The target was a DUF1801 domain-containing protein from Chloroflexota, possibly a single domain of a longer chain. Its site combined several strands, their neighbouring loops and a short piece of helix. The binder was a helical minibinder of 66 residues.

Target sequence: MNESPAETDPLEAFLAGYSPDVRALALKARALVLDVMPGLLEQVDVPGKLLGYGWTATYKDTICVIMPLKAGVNLGFARGVDLPDPERLLTGTGKRARHVRLGTPADVERPALRVLLEAAAAAR

Starting binder: PSILDIKKLITIKAIEITLSKSNDDEDLSKLSDYRVFAKADFDEVTYKDIEKILKFVEKVVKKILQ

A model of the two together, with the target as the first chain:
């Protein structure tokens, strides 16, 4: 009985404000991120409305974020401008950050998305 | 954090509040890029430290934008 996820799980509390489809999509994207980069630290950033992933708890080491939207999820890459993106999954106009918009579970399952995550992990 | 870092956070929060009033996922998507960029610029600040600062900044920005 070491886990009481409903009462003490900040991730579940964070996602409770989104529709069931958006929650499921965010969790599927999360599973992919943590599969590609096991041991990433997860920050539930309530004021920022995102899940931050990096090798330390500092902002400078953020590799990617998951941001739930009303009808989808963005998988954001802190240095997305530097990533090889031959399938043109990345969009956005930030100075360095780019994102992939995920609308369906199939979008998470695209092999090119895993390749982007692997490239982000390697670009440290 | 420096005074310039604080001013940058105020600007970011004002943009965030303005865009977060939108029901359009394209506007919210701009926030995603903007938040990721802003977070990467704060080399020594943790998520927990910035959470407290951003909550304070949010109160200030909301009063200005009333």
């Amino acid at each position: 009985m070491n886990e009481s996820p409903a009462e003490t799980d900040p991730l579940e509390a964070f996602l409770a404000g989104y529709s069931p489809d958006v929650r499921a999509l965010a969790l599927k994207a999360r599973a992919l991120v943590l599969d590609v980069m096991p041991g990433l630290l997860e920050q539930v950033d309530v004021p920022g409305k995102l899940l931050g992933y990096g090798w330390t708890a500092t902002y400078k080491d953020t590799i990617c974020v998951i941001m739930p939207l009303k009808a989808g999820v963005n998988l954001g890459f802190a240095r997305g401008v530097d990533l090889p993106d031959p399938e043109r999954l990345l969009t956005g106009t930030g100075k360095r950050a780019r994102h992939v918009r995920l609308g369906t579970p199939a979008d998470v399952e695209r092999p090119a998305l895993r390749v982007l995550l692997e490239a982000a992990a390697a670009a440290r | 954090p420096s005074i310039l870092d604080i001013k940058k956070l105020i600007t970011i929060k004002a943009i965030e509040i303005t865009l977060s009033k939108s029901n359009d996922d394209e506007d919210l998507s701009k926030l995603s890029d903007y938040r990721v960029f802003a977070k990467a610029d704060f080399d020594e600040v943790t998520y927990k430290d910035i959470e407290k600062i951003l909550k304070f900044v949010e109160k200030v920005v909301k009063k200005i934008l009333q």

All structures and outcomes here were computed from predicted interfaces, and none was measured. The starting binder could not be placed on the target with confidence.

For binding to the target, the first candidate, R35->M with I50->N, was predicted to be beneficial. M35, on the binder's second helix, just grazed target G48 and L50, while N50, on the third, made no lasting contact. Either swap could have contributed, and both were carried into the running best.

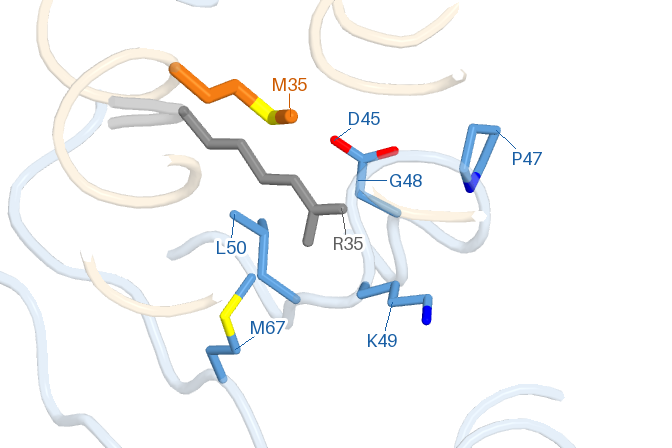
R35->M near target D45, G48 and L50, with the old side chain gray, the new one orange and target residues blue. Here and below, any dashes link polar atoms that lie close in one sampled model; the description keeps to bonds found in a majority of the models.

D25->W with T46->Q seemed to hurt predicted binding badly, and both were dropped. Binder D25, on the second helix, had rested against target L69 and K70 and hydrogen-bonded to the backbone of K70 and A71. Binder T46, in a loop, had lain against target A57 and T58. The candidate had no reliable pose, perhaps because tryptophan could not accept those backbone bonds.

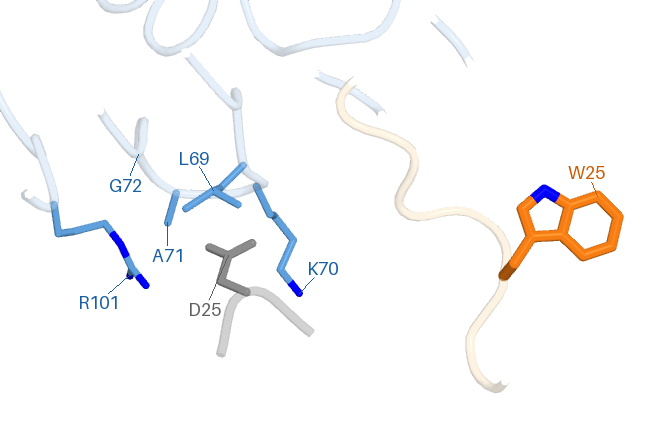
D25->W laid onto the earlier pose, beside target L69, K70 and A71.

With S32->H and F37->Y applied to the second helix, binding was predicted to stay flat. H32 reached target V65 as well as M67, which serine already touched, and Y37 lay against target K95 and R96 as phenylalanine had. Binder L28 also picked up target M67. The larger side chains apparently fitted without adding much, and neither was kept.

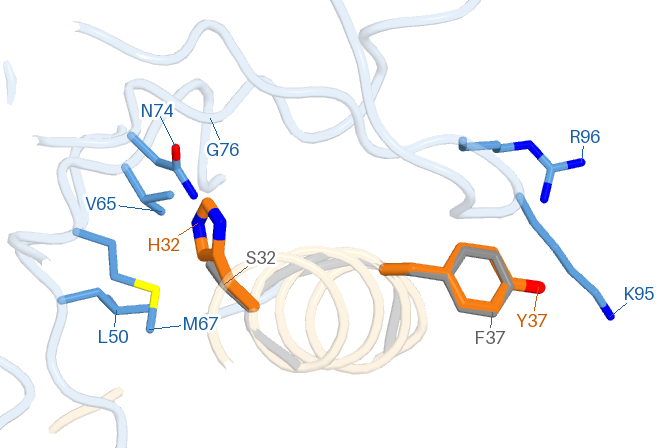
S32->H and F37->Y with target V65, M67, K95 and R96.

The reversal M35->R was predicted to be detrimental. Methionine's light touch on target G48 and L50 gave way to an uncertain pose, suggesting that on this background a nonpolar side chain suited the spot better. M35 stayed.

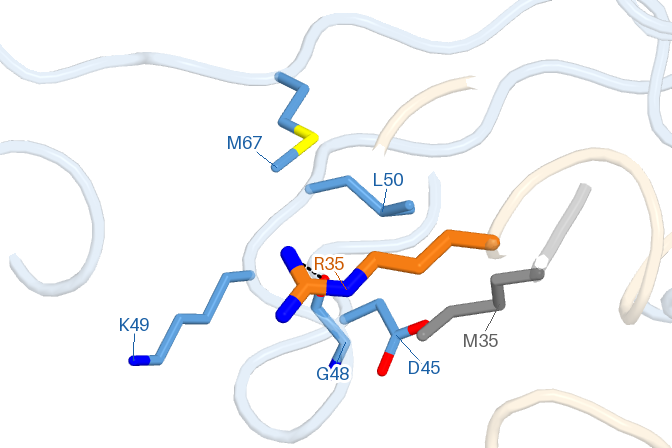
M35->R near target D45, G48 and L50.

K39->L seemed to weaken the modelled binding and was set aside. On the second helix, lysine had formed a salt bridge with target D45, leaned on Y59 and made a backbone-to-backbone hydrogen bond with K60. Leucine retained only Y59. Binder N50 gained a hydrogen bond and packing there too, but that apparently did not replace the lost polar contacts.

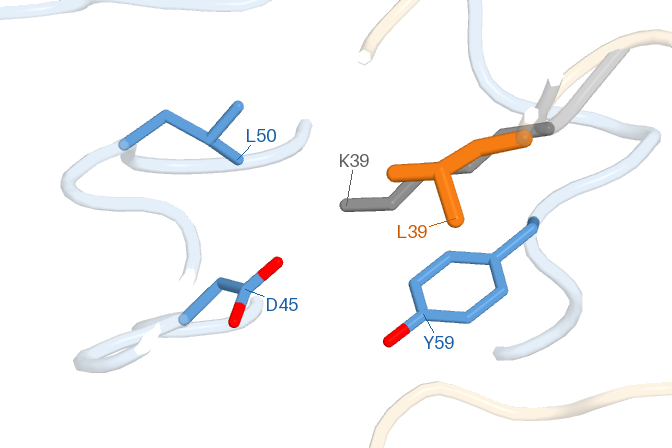
K39->L beside target D45, L50 and Y59.

When M35->R was combined with D41->S, predicted binding went up, and both entered the running best. R35 now formed a salt bridge with target D45 and lay against G48, and binder E16 no longer sat near the like charge of D45. Since M35->R alone had done worse, the difference lay with D41->S. Neither aspartate nor serine at this second-helix position held a steady contact, so the effect may have been indirect.

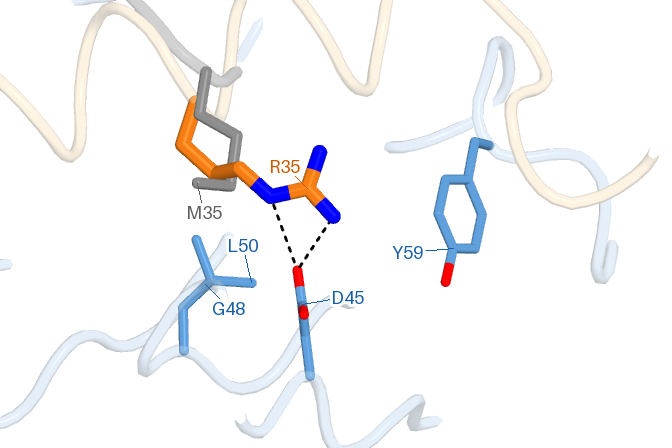
M35->R with target D45, G48, L50 and Y59.

E16->D was predicted to be strongly detrimental and was discarded. Glutamate, on the binder's first helix, had rested on target P47, and with aspartate no dependable pose emerged. The charge was unchanged, so side-chain reach or aspartate's poorer fit in a helix may have mattered.

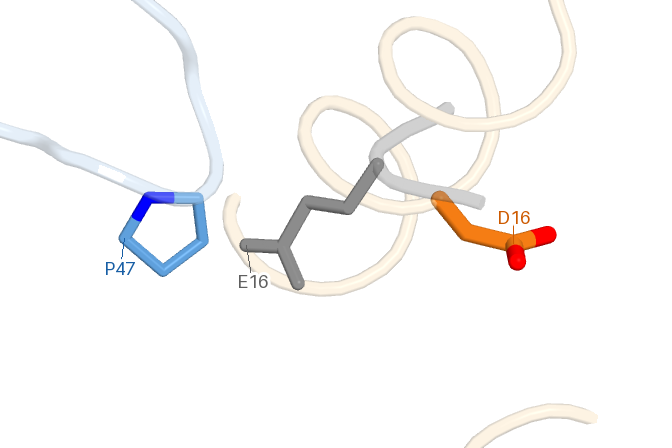
E16->D next to target P47.

L28->H with F37->L appeared to damage predicted binding severely, and neither was retained. Binder L28 had nestled against target M67 and L69, and F37 against K95. The candidate could not be placed reliably. A polar ring facing a greasy patch and the loss of an aromatic face were both plausible causes.

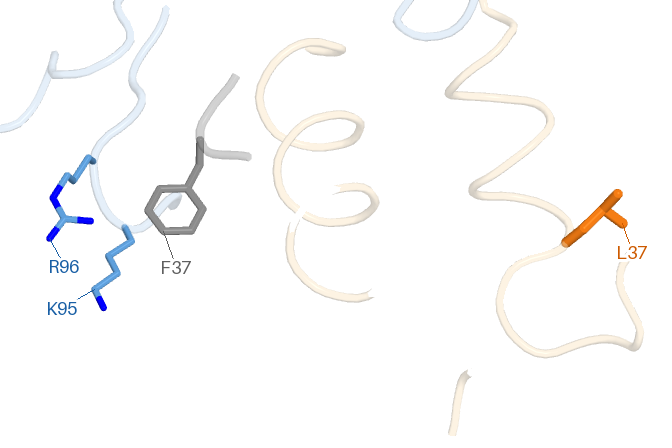
F37->L laid onto the earlier pose, beside target K95 and R96.

With D25->F alone, binding was expected to fall sharply, and the swap was rejected. The pose became uncertain without the aspartate that had bonded to the backbone of target K70 and A71. This isolated position 25 and suggested that the loop's backbone amides needed a small hydrogen-bond acceptor, which a phenyl ring could not supply.

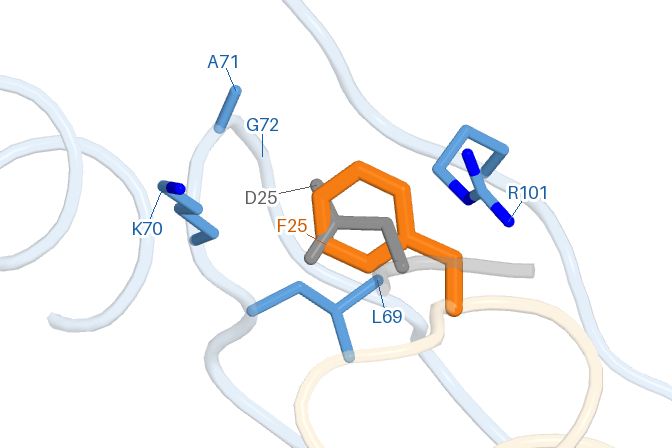
D25->F beside target L69, K70, A71 and G72.

R35->Y was predicted to be beneficial and joined the running best. Arginine had paired with target D45 and touched G48. Tyrosine hydrogen-bonded to D45 and lay against D45, G48 and L50. It probably combined what methionine and arginine had offered separately, a nonpolar surface for L50 and a polar tip for the carboxylate.

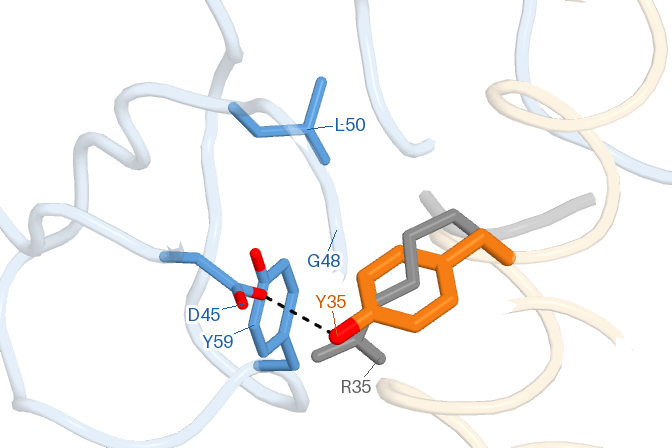
R35->Y with target D45, G48, L50 and Y59.

E16->L with Y35->E seemed to hurt modelled binding greatly, and both were abandoned. No trustworthy pose remained to replace binder E16's contact with target P47 or Y35's with D45, G48 and L50. Glutamate would have put a negative charge beside D45, though the change at position 16 could also have been responsible.

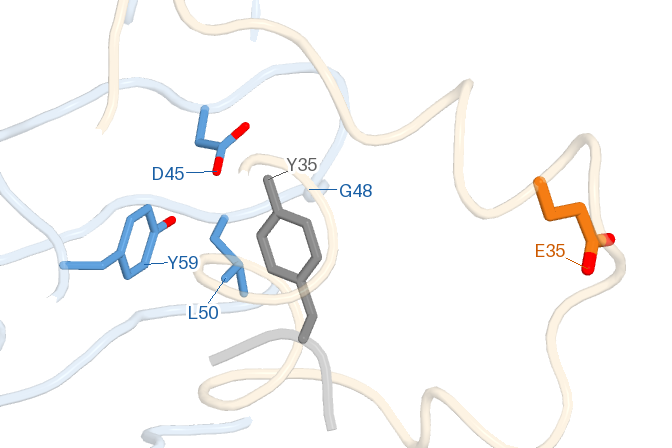
Y35->E laid onto the earlier pose, near target D45, G48 and L50.

With E16->P and L19->Y in the first helix, predicted binding dropped steeply, and the running best stood. Binder E16 had touched target P47, while L19 had sat on G48 and bonded to K49 through its backbone. The candidate had no convincing pose. Proline may have disrupted the helix, but its effect could not be separated from the tyrosine's.

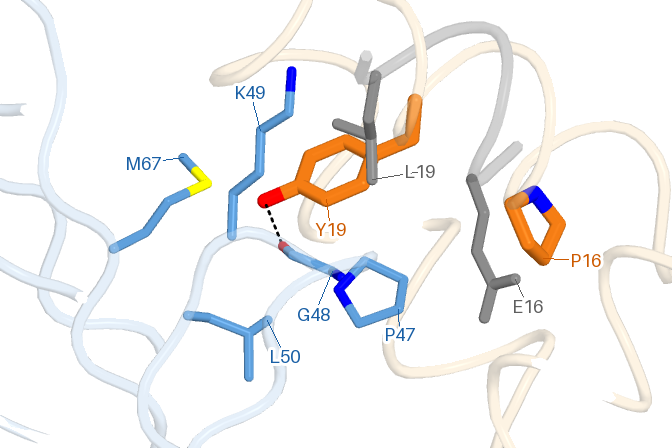
L19->Y and E16->P near target P47, G48 and K49.

L19->M with F37->Y was predicted to be neutral and was not taken up. M19 lay against target G48 and K49, without leucine's backbone bond, and Y37 again covered K95 and R96. Binder D33 also gained packing against target H99. Both swaps preserved the general character of the side chain, which probably explained the tolerance.

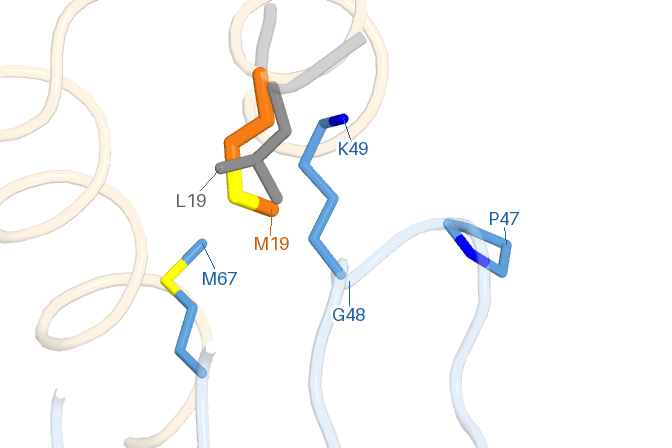
L19->M with target P47, G48, K49 and M67.

D25->E with V36->A appeared very harmful to predicted binding, and both were dropped. The pose shifted, and E25 made no steady contact in place of aspartate's hold on the target K70 loop. On the second helix, V36 had fitted against target V65, A78 and A97, whereas alanine only brushed G94 and A97. Binder L28 lost target M67 and L69, and binder S29 its bond to R101. Either the longer acid or the smaller hydrophobe could have unseated the helix.

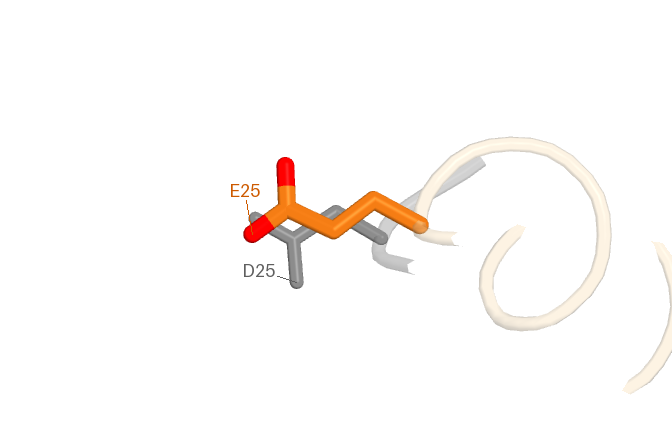
D25->E with the old binder laid onto the new pose, and no target residue close enough to draw.

With L28->M and K39->M applied, binding was predicted to go down, so neither was kept. M28 left target M67 and L69 for K49, while binder L19 traded its backbone bond to K49 for packing. M39 touched only target Y59, as lysine by then did. Leaving the hydrophobic patch was a plausible cost, though the pair was not separated.

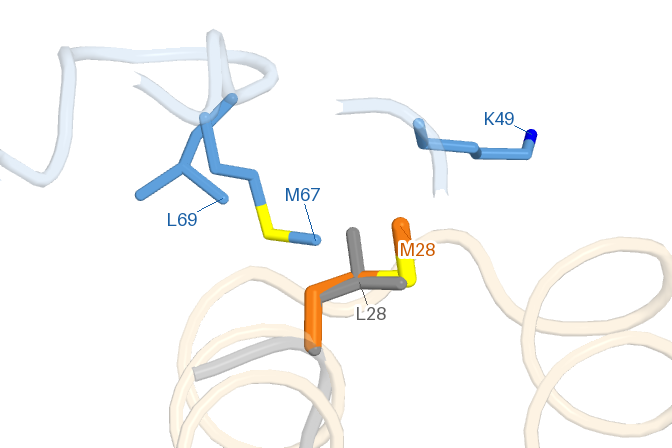
L28->M among target K49, M67 and L69.

D33->E with N50->I was predicted to be strongly beneficial, and both passed into the running best. On the second helix, aspartate had touched target A97 and hydrogen-bonded to H99. Glutamate kept both, lay against G92 and bonded to the backbone of T93 and G94. Binder K30 gained a bond to target T93, S29 moved its bond from R101 to H99, and L19 exchanged its backbone bond to K49 for packing. Position 50 had no steady contact either way. Glutamate's extra reach seemed the likelier explanation, but a return to isoleucine might have helped the fold.

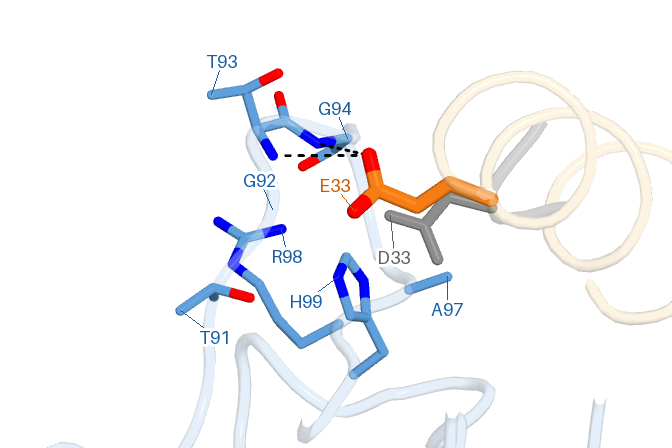
D33->E with target G92, T93, G94, A97 and H99.

L19->Y with A40->L seemed to hurt predicted binding considerably, and both were discarded. Y19 added target M67 to G48 and K49. On the second helix, A40 had only skimmed target Y59, K60, T62 and A78, whereas leucine pressed against A78, R79 and R96. Binder F42 and V45 gained contacts with target Y59, but E44 lost its salt bridge to R79, K30 lost T93, and S29 switched back from H99 to R101. The added bulk may have displaced useful polar contacts.

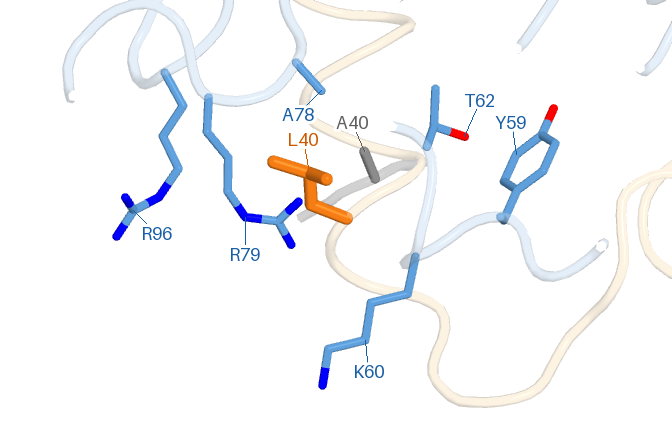
A40->L among target Y59, K60, T62, A78, R79 and R96.

With S29->Q and F37->W, binding was expected to decline, and the running best was unchanged. Serine, on the second helix, had hydrogen-bonded to target N74 and H99. Glutamine leaned on both and bonded to H99 and R101. W37 still covered target K95 and R96, but binder V36 lost A97, hinting that the larger residues had nudged the helix.

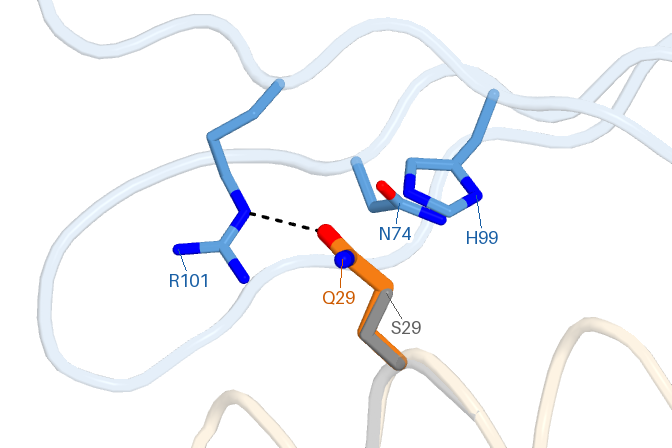
S29->Q beside target N74, H99 and R101.

S29->D with K39->E was predicted to be detrimental, and neither was carried forward. D29 kept the bond to target N74, merely touched H99 and formed a salt bridge with R101, while binder E26 lost its own bridge to that arginine. The new pairing thus seemed only to replace an existing one. E39 still touched target Y59 but may have brought unwelcome negative charge near D45.

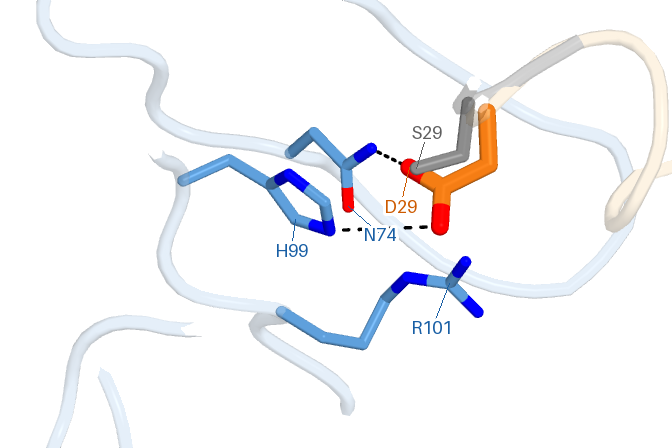
S29->D beside target N74, H99 and R101.

The best design overall came from the D33->E and N50->I candidate and differed from the start by D33->E, R35->Y and D41->S. Its interface was confidently modelled, and its predicted binding was far better than the starting binder's.

Final binder: PSILDIKKLITIKAIEITLSKSNDDEDLSKLSEYYVFAKASFDEVTYKDIEKILKFVEKVVKKILQ

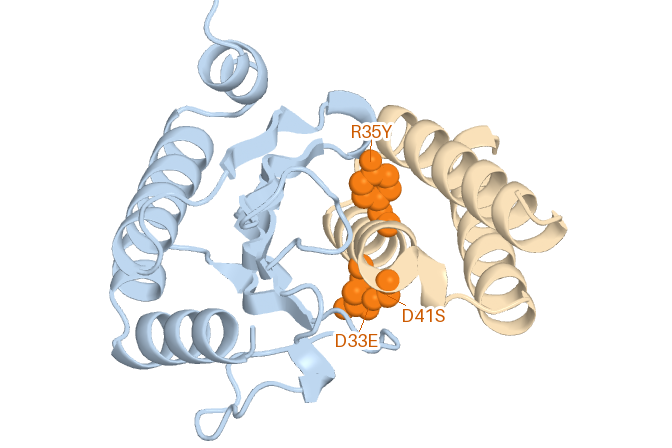
The whole final complex, with the target pale blue, the binder pale orange and the side chains that differ from the start as orange spheres.

The predictions favored an interface carried by the binder's second helix, with D25 bonding to the backbone of target K70 and A71, E33 reaching the backbone of T93 and G94, and Y35 bridging D45 and L50. Between them, the favored design had aliphatic L28 against target M67 and L69, V36 against V65, A78 and A97, and a small polar S29 at N74 and H99. An aromatic at binder position 37, phenylalanine or tyrosine, suited target K95 and R96. Around the edges, the models preferred binder E16 on target P47, leucine or methionine at 19, K39 on target Y59 and S41 near R79, with binder E26, E44 and D49 pairing with the target's basic residues.

The clearest things to avoid, by these predictions, were an aromatic at binder position 25, aspartate at 16 and leucine at 39. Extra bulk at 19, 29 or 40, replacing L28, trimming V36 and placing acids near target D45 also looked unfavorable, although those swaps were only seen in pairs.